# Changing a minibinder one residue at a time against a DUF6883 protein

The target was a protein containing a DUF6883 domain, and the sequence used here may cover only that domain.

Target sequence: MPNFNKATIDPRKLTDYALNPNHPVGGNKAKVFESALGYNQSNASQLMEQIQKNLANTSATLGKADQYGQRYTVDMLIKGPNGKTATVRTGWIIKSGSNTPEMTTLFVK

The site combined helices, strands and a little loop. The target's helices supplied Lys13, Tyr17, Val25, Asn28, Lys29 and Val32, and its strands supplied Arg71, Thr73, Arg89 and the stretch from Thr104 to Val108. His23, Pro24 and Lys109 lay in loops.

The starting design was a helical minibinder of 79 residues, which the model could not place on the target with confidence.

Starting binder sequence: SEEEDRRQRNFIMNMATATRADVKEYVRKKGMKGKILKLYFQIEDVYKKLAKAKKEKDLAEMDELQLEFSELVDALVEQ

Backbone model:
Amino acid sequence: MPNFNKATIDPRKLTDYALNPNHPVGGNKAKVFESALGYNQSNASQLMEQIQKNLANTSATLGKADQYGQRYTVDMLIKGPNGKTATVRTGWIIKSGSNTPEMTTLFVK
Amino acid sequence: SEEEDRRQRNFIMNMATATRADVKEYVRKKGMKGKILKLYFQIEDVYKKLAKAKKEKDLAEMDELQLEFSELVDALVEQ
Repeated sequence: MPNFNKATIDPRKLTDYALNPNHPVGGNKAKVFESALGYNQSNASQLMEQIQKNLANTSATLGKADQYGQRYTVDMLIKGPNGKTATVRTGWIIKSGSNTPEMTTLFVK
Repeated sequence: SEEEDRRQRNFIMNMATATRADVKEYVRKKGMKGKILKLYFQIEDVYKKLAKAKKEKDLAEMDELQLEFSELVDALVEQ
């Protein structure tokens, strides 16, 4: 993925949604992240660190390009604080007119 | 896991089973942007494709569509 070292993750995407078990839409994602890896709202920053670290060592799959930008998929083996390991699929976009990847989505595969 | 797949399907069904007319009226009544309506219809299209790919046991297509679905849902939530 081009410029992976400049990739950004909005921390609210994790704390308010993907790791929020009470979110009406994201609650199922949050349950899976906790059961599979032991990640939750209290250790969200550790998950963000693992994702950023894995971008340097993991090949990206080229996704669709459209008027909004070029997309990439990065599947990462992550060992969680509960001692278990799972593949986390992350989606990224480099928006048209930008050179910085932004995370679009994540889930335990 | 099959339990995780079932929970995800239930969530998809709730989002995709409303009629387009009901969604359009809801968006207008709440003063939501037309971008939200477009995202909802894109989610519906991906949901139908996922159902077809699952029936055909096309695992590669299911993987691609699951990613697209997750992106669209997350974009809708951020509205």

Every structure and binding outcome below was computed, and none was measured in an experiment. In each trial, a script made one change to the running best, and the result was compared with that design.

## Trial 1: Gln8→Arg

Gln8, in the binder's first helix, was replaced by a longer, positively charged arginine. Without a reliable starting pose, the glutamine had no assignable contacts. Predicted binding was reduced. The variant's placement was also uncertain, so no interaction could account for the decline, and the starting design remained the running best.

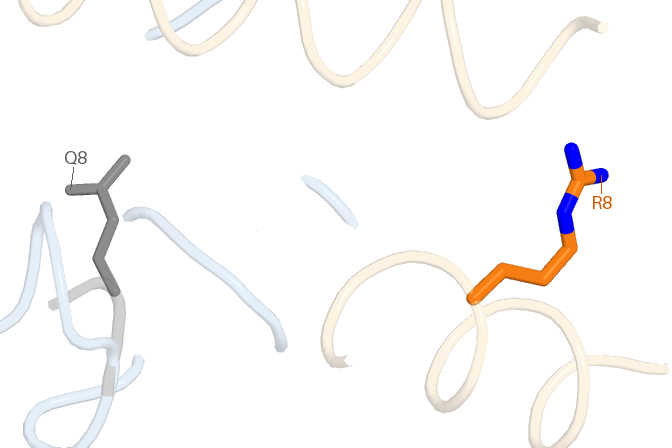
Gln8→Arg is shown with the old binder laid onto the new pose, the old side chain gray and the new one orange; target residues would be blue, but none is near enough to draw. Dashes in these pictures mark polar contacts in a single prediction; the text follows the consensus of the predictions, so the two can differ.

## Trial 2: Val77→Leu

In the binder's third helix, Val77 became leucine, which is also hydrophobic but reaches farther. The valine likewise had no known partner on the target. The calculation disfavored this change, and it was dropped. The model still found no dependable pose, leaving the cause unexplained.

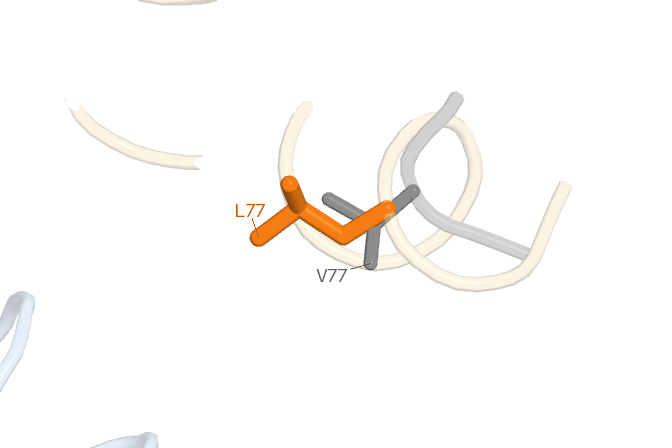
Val77→Leu is shown with the old binder laid onto the new pose and no target residue close enough to appear.

## Trial 3: Gln66→Leu

This change exchanged a polar amide for a hydrocarbon side chain at position 66 of the binder's third helix. What Gln66 touched in the starting design could not be established. By the model, the variant was far more likely to bind, and it became the running best.

The binder now had a credible pose, with Leu66 packed against the target's Phe107. Leucine suits a helix and can cover an aromatic ring without burying polar atoms that need hydrogen bonds. This hydrophobic pairing probably gave the binder an anchor on the target's strand.

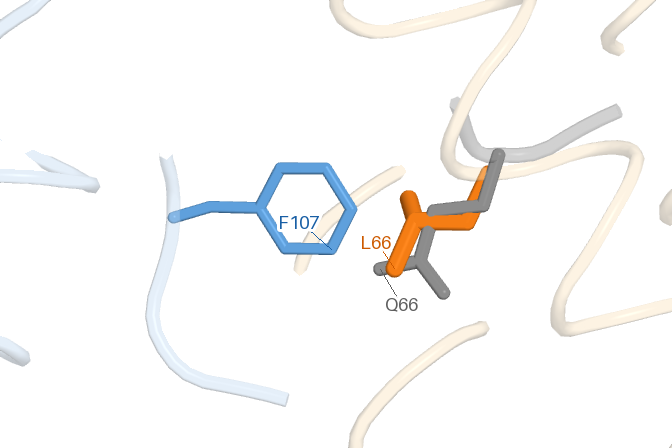
Gln66→Leu is shown beside the target's Phe107.

## Trial 4: Gln8→Arg

Arginine was tried at binder position 8 again, now with Leu66 present. In this pose, Gln8 only grazed the target's Lys109. Predicted binding was essentially unchanged, and the change was not kept.

Arg8 put its positive charge near that of Lys109. Elsewhere, the binder's Glu71 gained a hydrogen bond to the target's Thr104, while the binder's Val23 lost contact with the target's Val25. Like charges repel, but long, flexible side chains at an interface's edge may be screened enough by water to cost little.

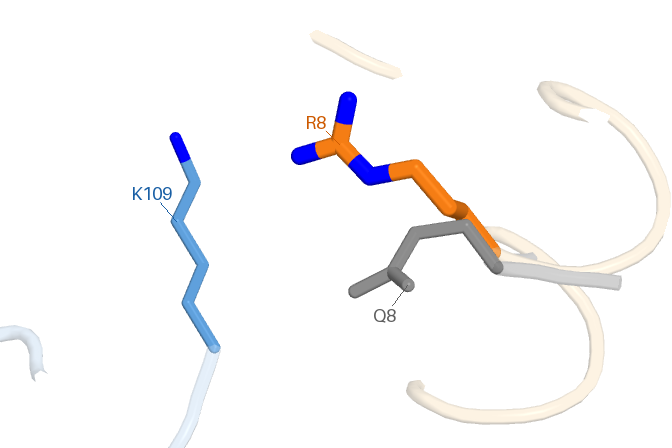
Gln8→Arg is shown with the target's Lys109.

## Trial 5: Gln8→Trp

The same binder glutamine, with its faint touch on the target's Lys109, was changed to a bulky tryptophan. Computed binding went down sharply, so Gln8 stayed.

Trp8 packed against Lys109, as did the binder's Phe11, but other contacts rearranged. The binder's Met15 left the target's Asn28 and Val32 for Phe107, and the binder's Asp63 traded a backbone hydrogen bond with the target's Arg89 for a salt bridge to it. The rigid ring may have pushed the first helix out of its preferred position. An added local contact can come at the expense of the overall fit.

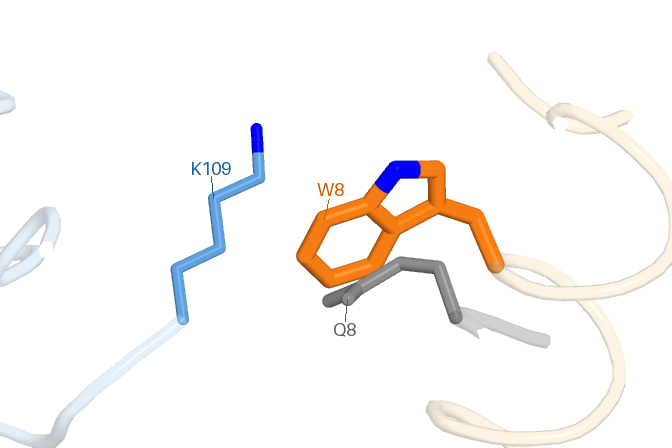
Gln8→Trp is shown against the target's Lys109.

## Trial 6: Glu71→Thr

The binder's Glu71, in the third helix, formed a salt bridge with the target's Arg71 and packed against both that arginine and Thr104. It was shortened to a neutral threonine. The calculation rated the two designs about equally, and the glutamate was retained.

Thr71 only brushed the target's Arg71, Thr104 and Thr105, and the binder's Val23 came away from the target's Val25. The lost salt bridge apparently contributed little, as can happen when water competes for an exposed charge pair.

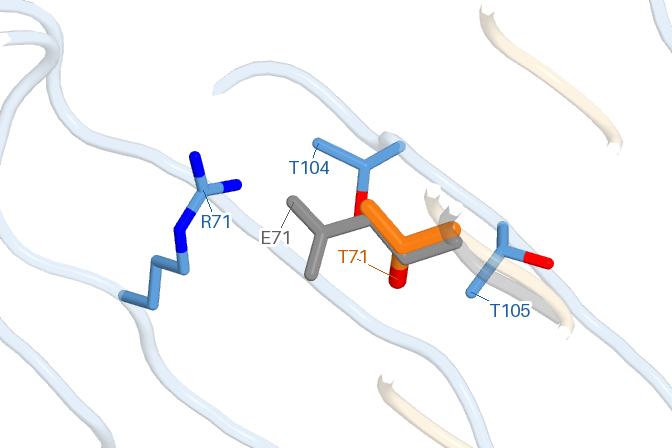
Glu71→Thr is shown with the target's Arg71, Thr104 and Thr105.

## Trial 7: Glu78→Val

Near the end of the binder's third helix, Glu78 made a salt bridge with the target's Lys13. Valine took its place. This change was predicted to destabilize the complex and was set aside.

Val78 made no lasting contact with the target. Short and uncharged, it could not replace the attraction to lysine, which probably explained the loss. Comparison with the previous trial suggested that salt bridges at this site differed in value.

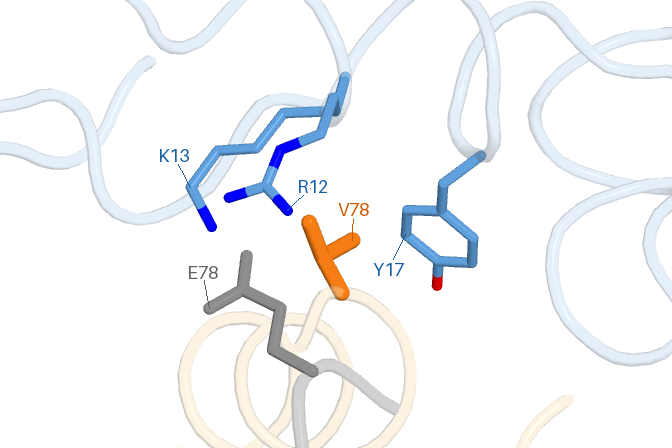
Glu78→Val is shown near the target's Arg12, Lys13 and Tyr17.

## Trial 8: Asp74→His

Asp74, in the binder's third helix, hydrogen-bonded to and packed against the target's Tyr17 and Thr105, and formed a salt bridge with Lys29. It became histidine. The variant was less likely to bind, by the model, and Asp74 was kept.

His74 packed against the target's Lys13, Tyr17 and Thr105, with hydrogen bonds to Thr105 and the backbone of Thr104. The binder's Ser70 gained a backbone hydrogen bond with Thr105, while its Val23 lost the target's Val25. The Lys29 salt bridge and Tyr17 hydrogen bond were gone, suggesting that a compact negative group suited this spot better than a larger, mostly neutral ring.

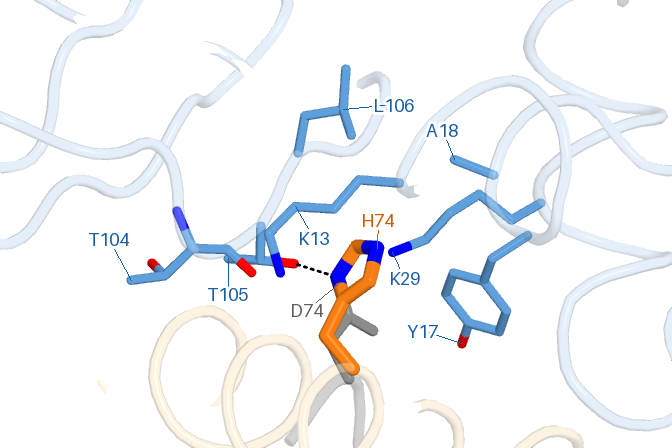
Asp74→His is shown among the target's Lys13, Tyr17, Lys29, Thr104 and Thr105.

## Trial 9: Ser70→Leu

One helical turn from Leu66, the binder's Ser70 hydrogen-bonded to the target's Lys29 and Thr105 and packed against Thr105 and Phe107. It was changed to leucine. Computed binding went down, and the running best stood.

Leu70 kept only the Phe107 contact, since its side chain could not form hydrogen bonds. The binder's Met15 also lost its packing on the target's Asn28 and Val32. The decline may have reflected the missing polar contacts, this wider disturbance, or both.

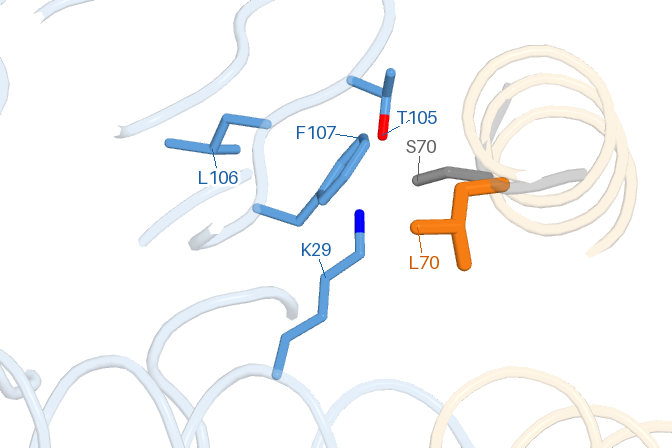
Ser70→Leu is shown with the target's Lys29, Thr105, Leu106 and Phe107.

## Trial 10: Val23→Tyr

Val23, in the binder's first helix, rested on the target's Val25 and was enlarged to tyrosine. Predicted binding stayed about the same, so the change was not adopted. Tyr23 lay against the same valine and found no further partner, suggesting that the position had spare room but little to gain from filling it.

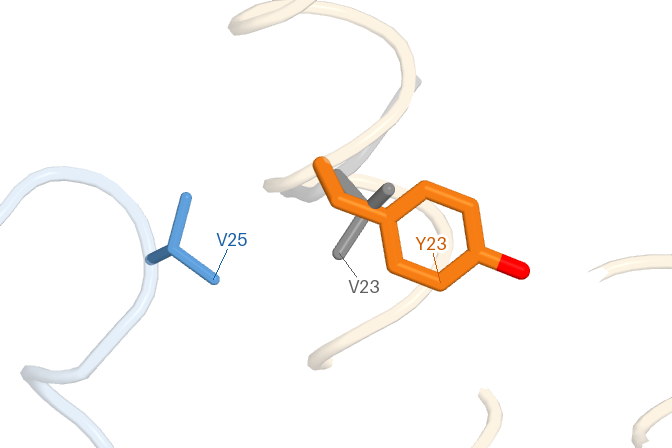
Val23→Tyr is shown beside the target's Val25.

## Trial 11: Ser70→Lys

Lysine replaced the binder's Ser70, whose partners were the target's Lys29, Thr105 and Phe107. The calculation strongly disfavored the change, and the serine remained.

Lys70 still packed against Thr105 and Phe107, but it lost the hydrogen bonds and brought a positive charge close to Lys29. The binder's Met15 moved from the target's Asn28 and Val32 to Phe107, and its Val23 left Val25. The binder's Phe11 gained packing on Lys109, and its Asp63 a salt bridge with Arg89. Repulsion within the interface probably helped shift the pose, which would explain why lysine fared worse than neutral leucine.

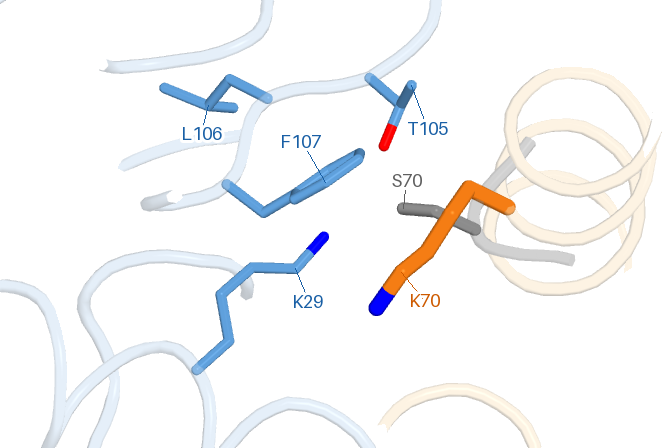
Ser70→Lys is shown with the target's Lys29, Thr105, Leu106 and Phe107.

## Trial 12: Asp22→Ser

In the binder's first helix, Asp22 packed against the target's Val25 and hydrogen-bonded to Asn28. It became a smaller, neutral serine. The change was predicted to stabilize the complex, and the design carrying Leu66 and Ser22 became the running best.

Ser22 preserved both interactions and added a hydrogen bond to the backbone of the target's Pro24. Serine can donate a hydrogen bond to a backbone carbonyl, which charged aspartate cannot, and it places no charge against hydrophobic Val25. Either feature may have helped. Farther away, the binder's Glu71 gained a hydrogen bond to the target's Thr104 and stopped packing on the target's Arg71.

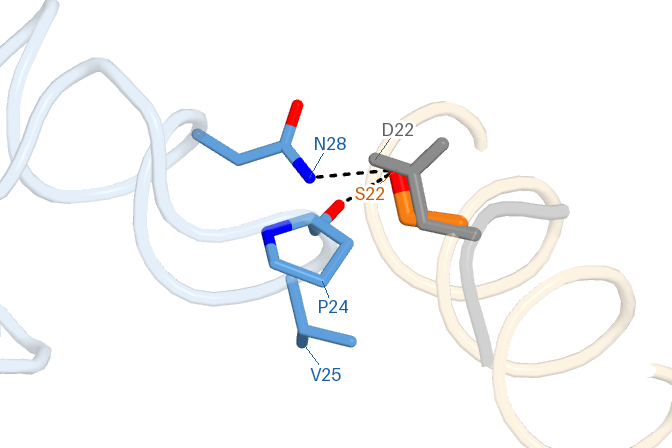
Asp22→Ser is shown with the target's Pro24, Val25 and Asn28.

## Trial 13: Ser70→Leu

Leucine was tried at binder position 70 with Ser22 now in place. Ser70 still hydrogen-bonded to the target's Lys29 and Thr105 and packed against Thr105 and Phe107. This time, computed binding hardly moved, and the change was not carried forward.

Leu70 again touched only Phe107, and the binder's Glu71 lost its salt bridge with the target's Arg71. Met15 of the binder, however, held its contacts. The serine's hydrogen bonds therefore seemed dispensable here, perhaps because Ser22 steadied the first helix.

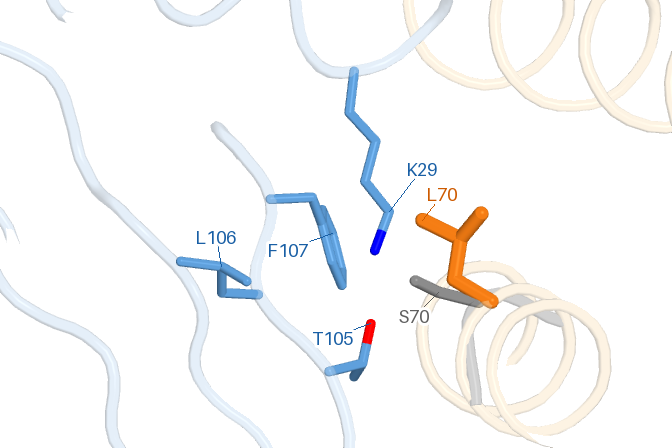
Ser70→Leu is shown in the Ser22 design with the target's Lys29, Thr105, Leu106 and Phe107.

## Trial 14: Val77→Glu

The binder's Val77 nestled against the target's Tyr17, His23 and Val25. It was changed to a negatively charged glutamate. Predicted binding was greatly reduced, so the valine stayed.

Glu77 packed against Tyr17 and His23 and hydrogen-bonded to the histidine, but lost Val25. The binder's Asp74 gained packing on the target's Thr105. Meanwhile, the binder's Ser22 and Val23 both came off Val25, and Ser22 lost its hydrogen bond to Asn28. A long, charged side chain probably disrupted this largely nonpolar patch. Leucine's earlier decline hinted that size also mattered, although that trial lacked a reliable pose.

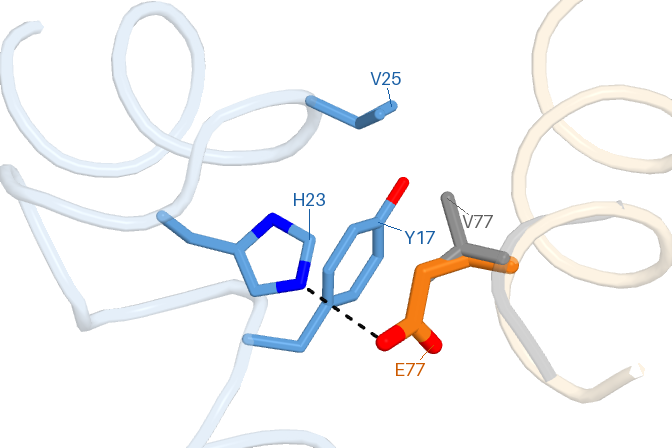
Val77→Glu is shown with the target's Tyr17, His23 and Val25.

## Trial 15: Gln8→Arg

In the Ser22 design, the binder's Gln8 still made only glancing contact with the target's Lys109, and arginine again replaced it. The variant was about as likely to bind, by the model, and was not kept.

Arg8 sat near the like charge of Lys109, and the binder's Asp63 lost its salt bridge to that lysine. Neither seemed to matter much, consistent with a peripheral location.

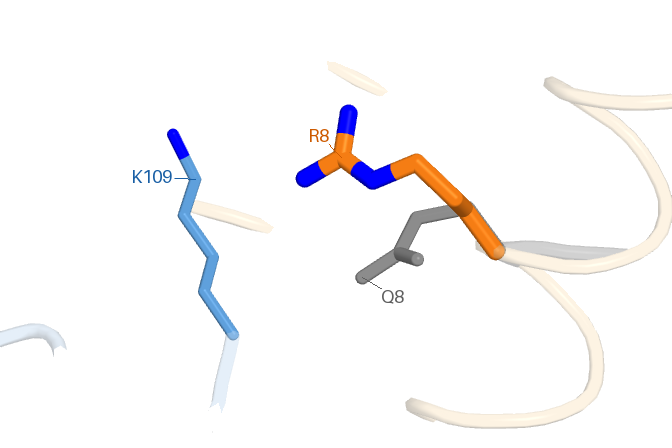
Gln8→Arg is shown in the Ser22 design beside the target's Lys109.

## Trial 16: Asp74→Pro

The binder's Asp74 hydrogen-bonded to the target's Tyr17 and Thr105, packed against Tyr17 and paired with the charge of Lys29. Proline was substituted for it. The change was predicted to destabilize the complex severely and was discarded.

The model could no longer place the binder reliably. Proline removed the carboxylate, as histidine had, and it also lacks the backbone hydrogen that a helix needs for its regular bonding. Distortion of the third helix may thus have compounded the loss of polar contacts.

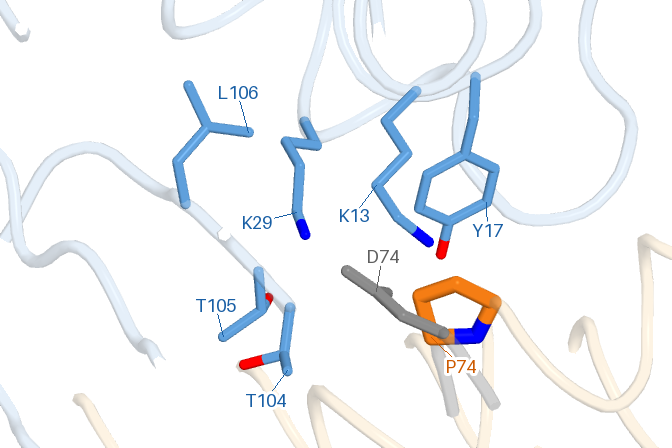
Asp74→Pro is shown with the target's Lys13, Tyr17, Lys29, Thr104 and Thr105.

## Trial 17: Thr19→Val

Thr19, in the binder's first helix, lightly touched the target's Val25 and Asn28. It became valine, similar in shape but without the hydroxyl. The calculation showed no clear preference, and the threonine was retained. Val19 packed against Asn28, but a nonpolar contact with this polar residue apparently added little.

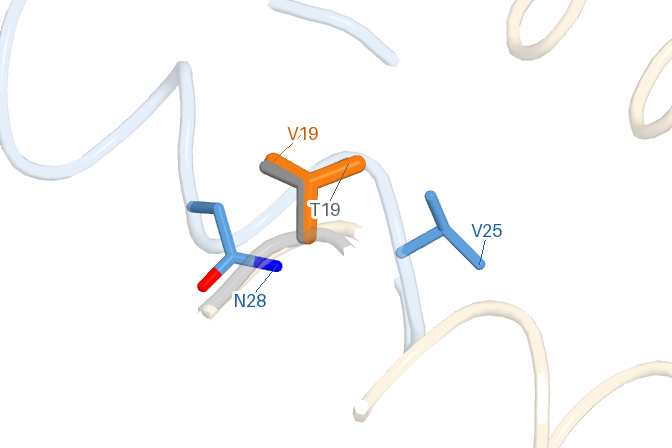
Thr19→Val is shown with the target's Val25 and Asn28.

## The resulting design

The best design overall carried Gln66→Leu and Asp22→Ser. By the model, it was far more likely to bind than the start, and its interface was predicted with confidence.

Final binder sequence: SEEEDRRQRNFIMNMATATRASVKEYVRKKGMKGKILKLYFQIEDVYKKLAKAKKEKDLAEMDELLLEFSELVDALVEQ

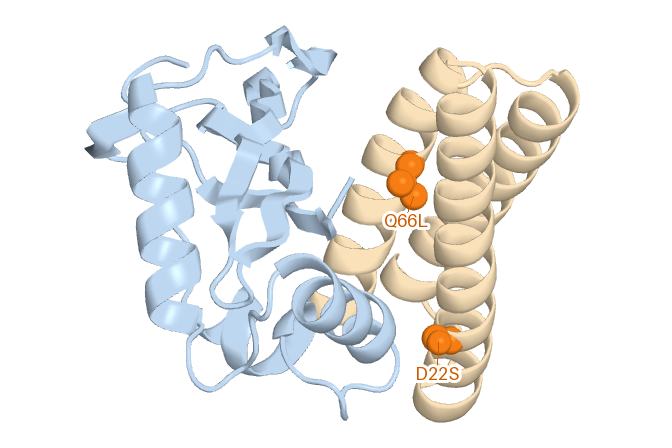
The final complex is shown with the target in pale blue, the binder in pale orange and the side chains that differ from the start as orange spheres.

## What this target wants from a binder

The predictions favored hydrophobic anchors combined with well-placed polar groups, mostly along the binder's third helix. Leucine at position 66, against the target's Phe107, brought the largest computed gain, and a compact valine at 77 suited the target's Tyr17, His23 and Val25. Negative side chains were preferred at 74, facing the target's Lys29, Tyr17 and Thr105, and at 78, facing Lys13. Serine was the safest residue tried at 70, where leucine was neutral at best.

On the first helix, the calculation favored a small, neutral hydrogen-bond donor at 22, beside the target's Pro24 and Asn28. The binder's Phe11, Met15, Tyr26, Asp63 and Leu67 also contacted the target but were never varied. Positions 19, 23 and 71 tolerated the changes tried without predicted benefit.

The predictions argued against a positive charge at binder position 70, a negative charge at 77, a bulky ring at 8, and the removal of the acids at 74 or 78, most of all by placing proline at 74.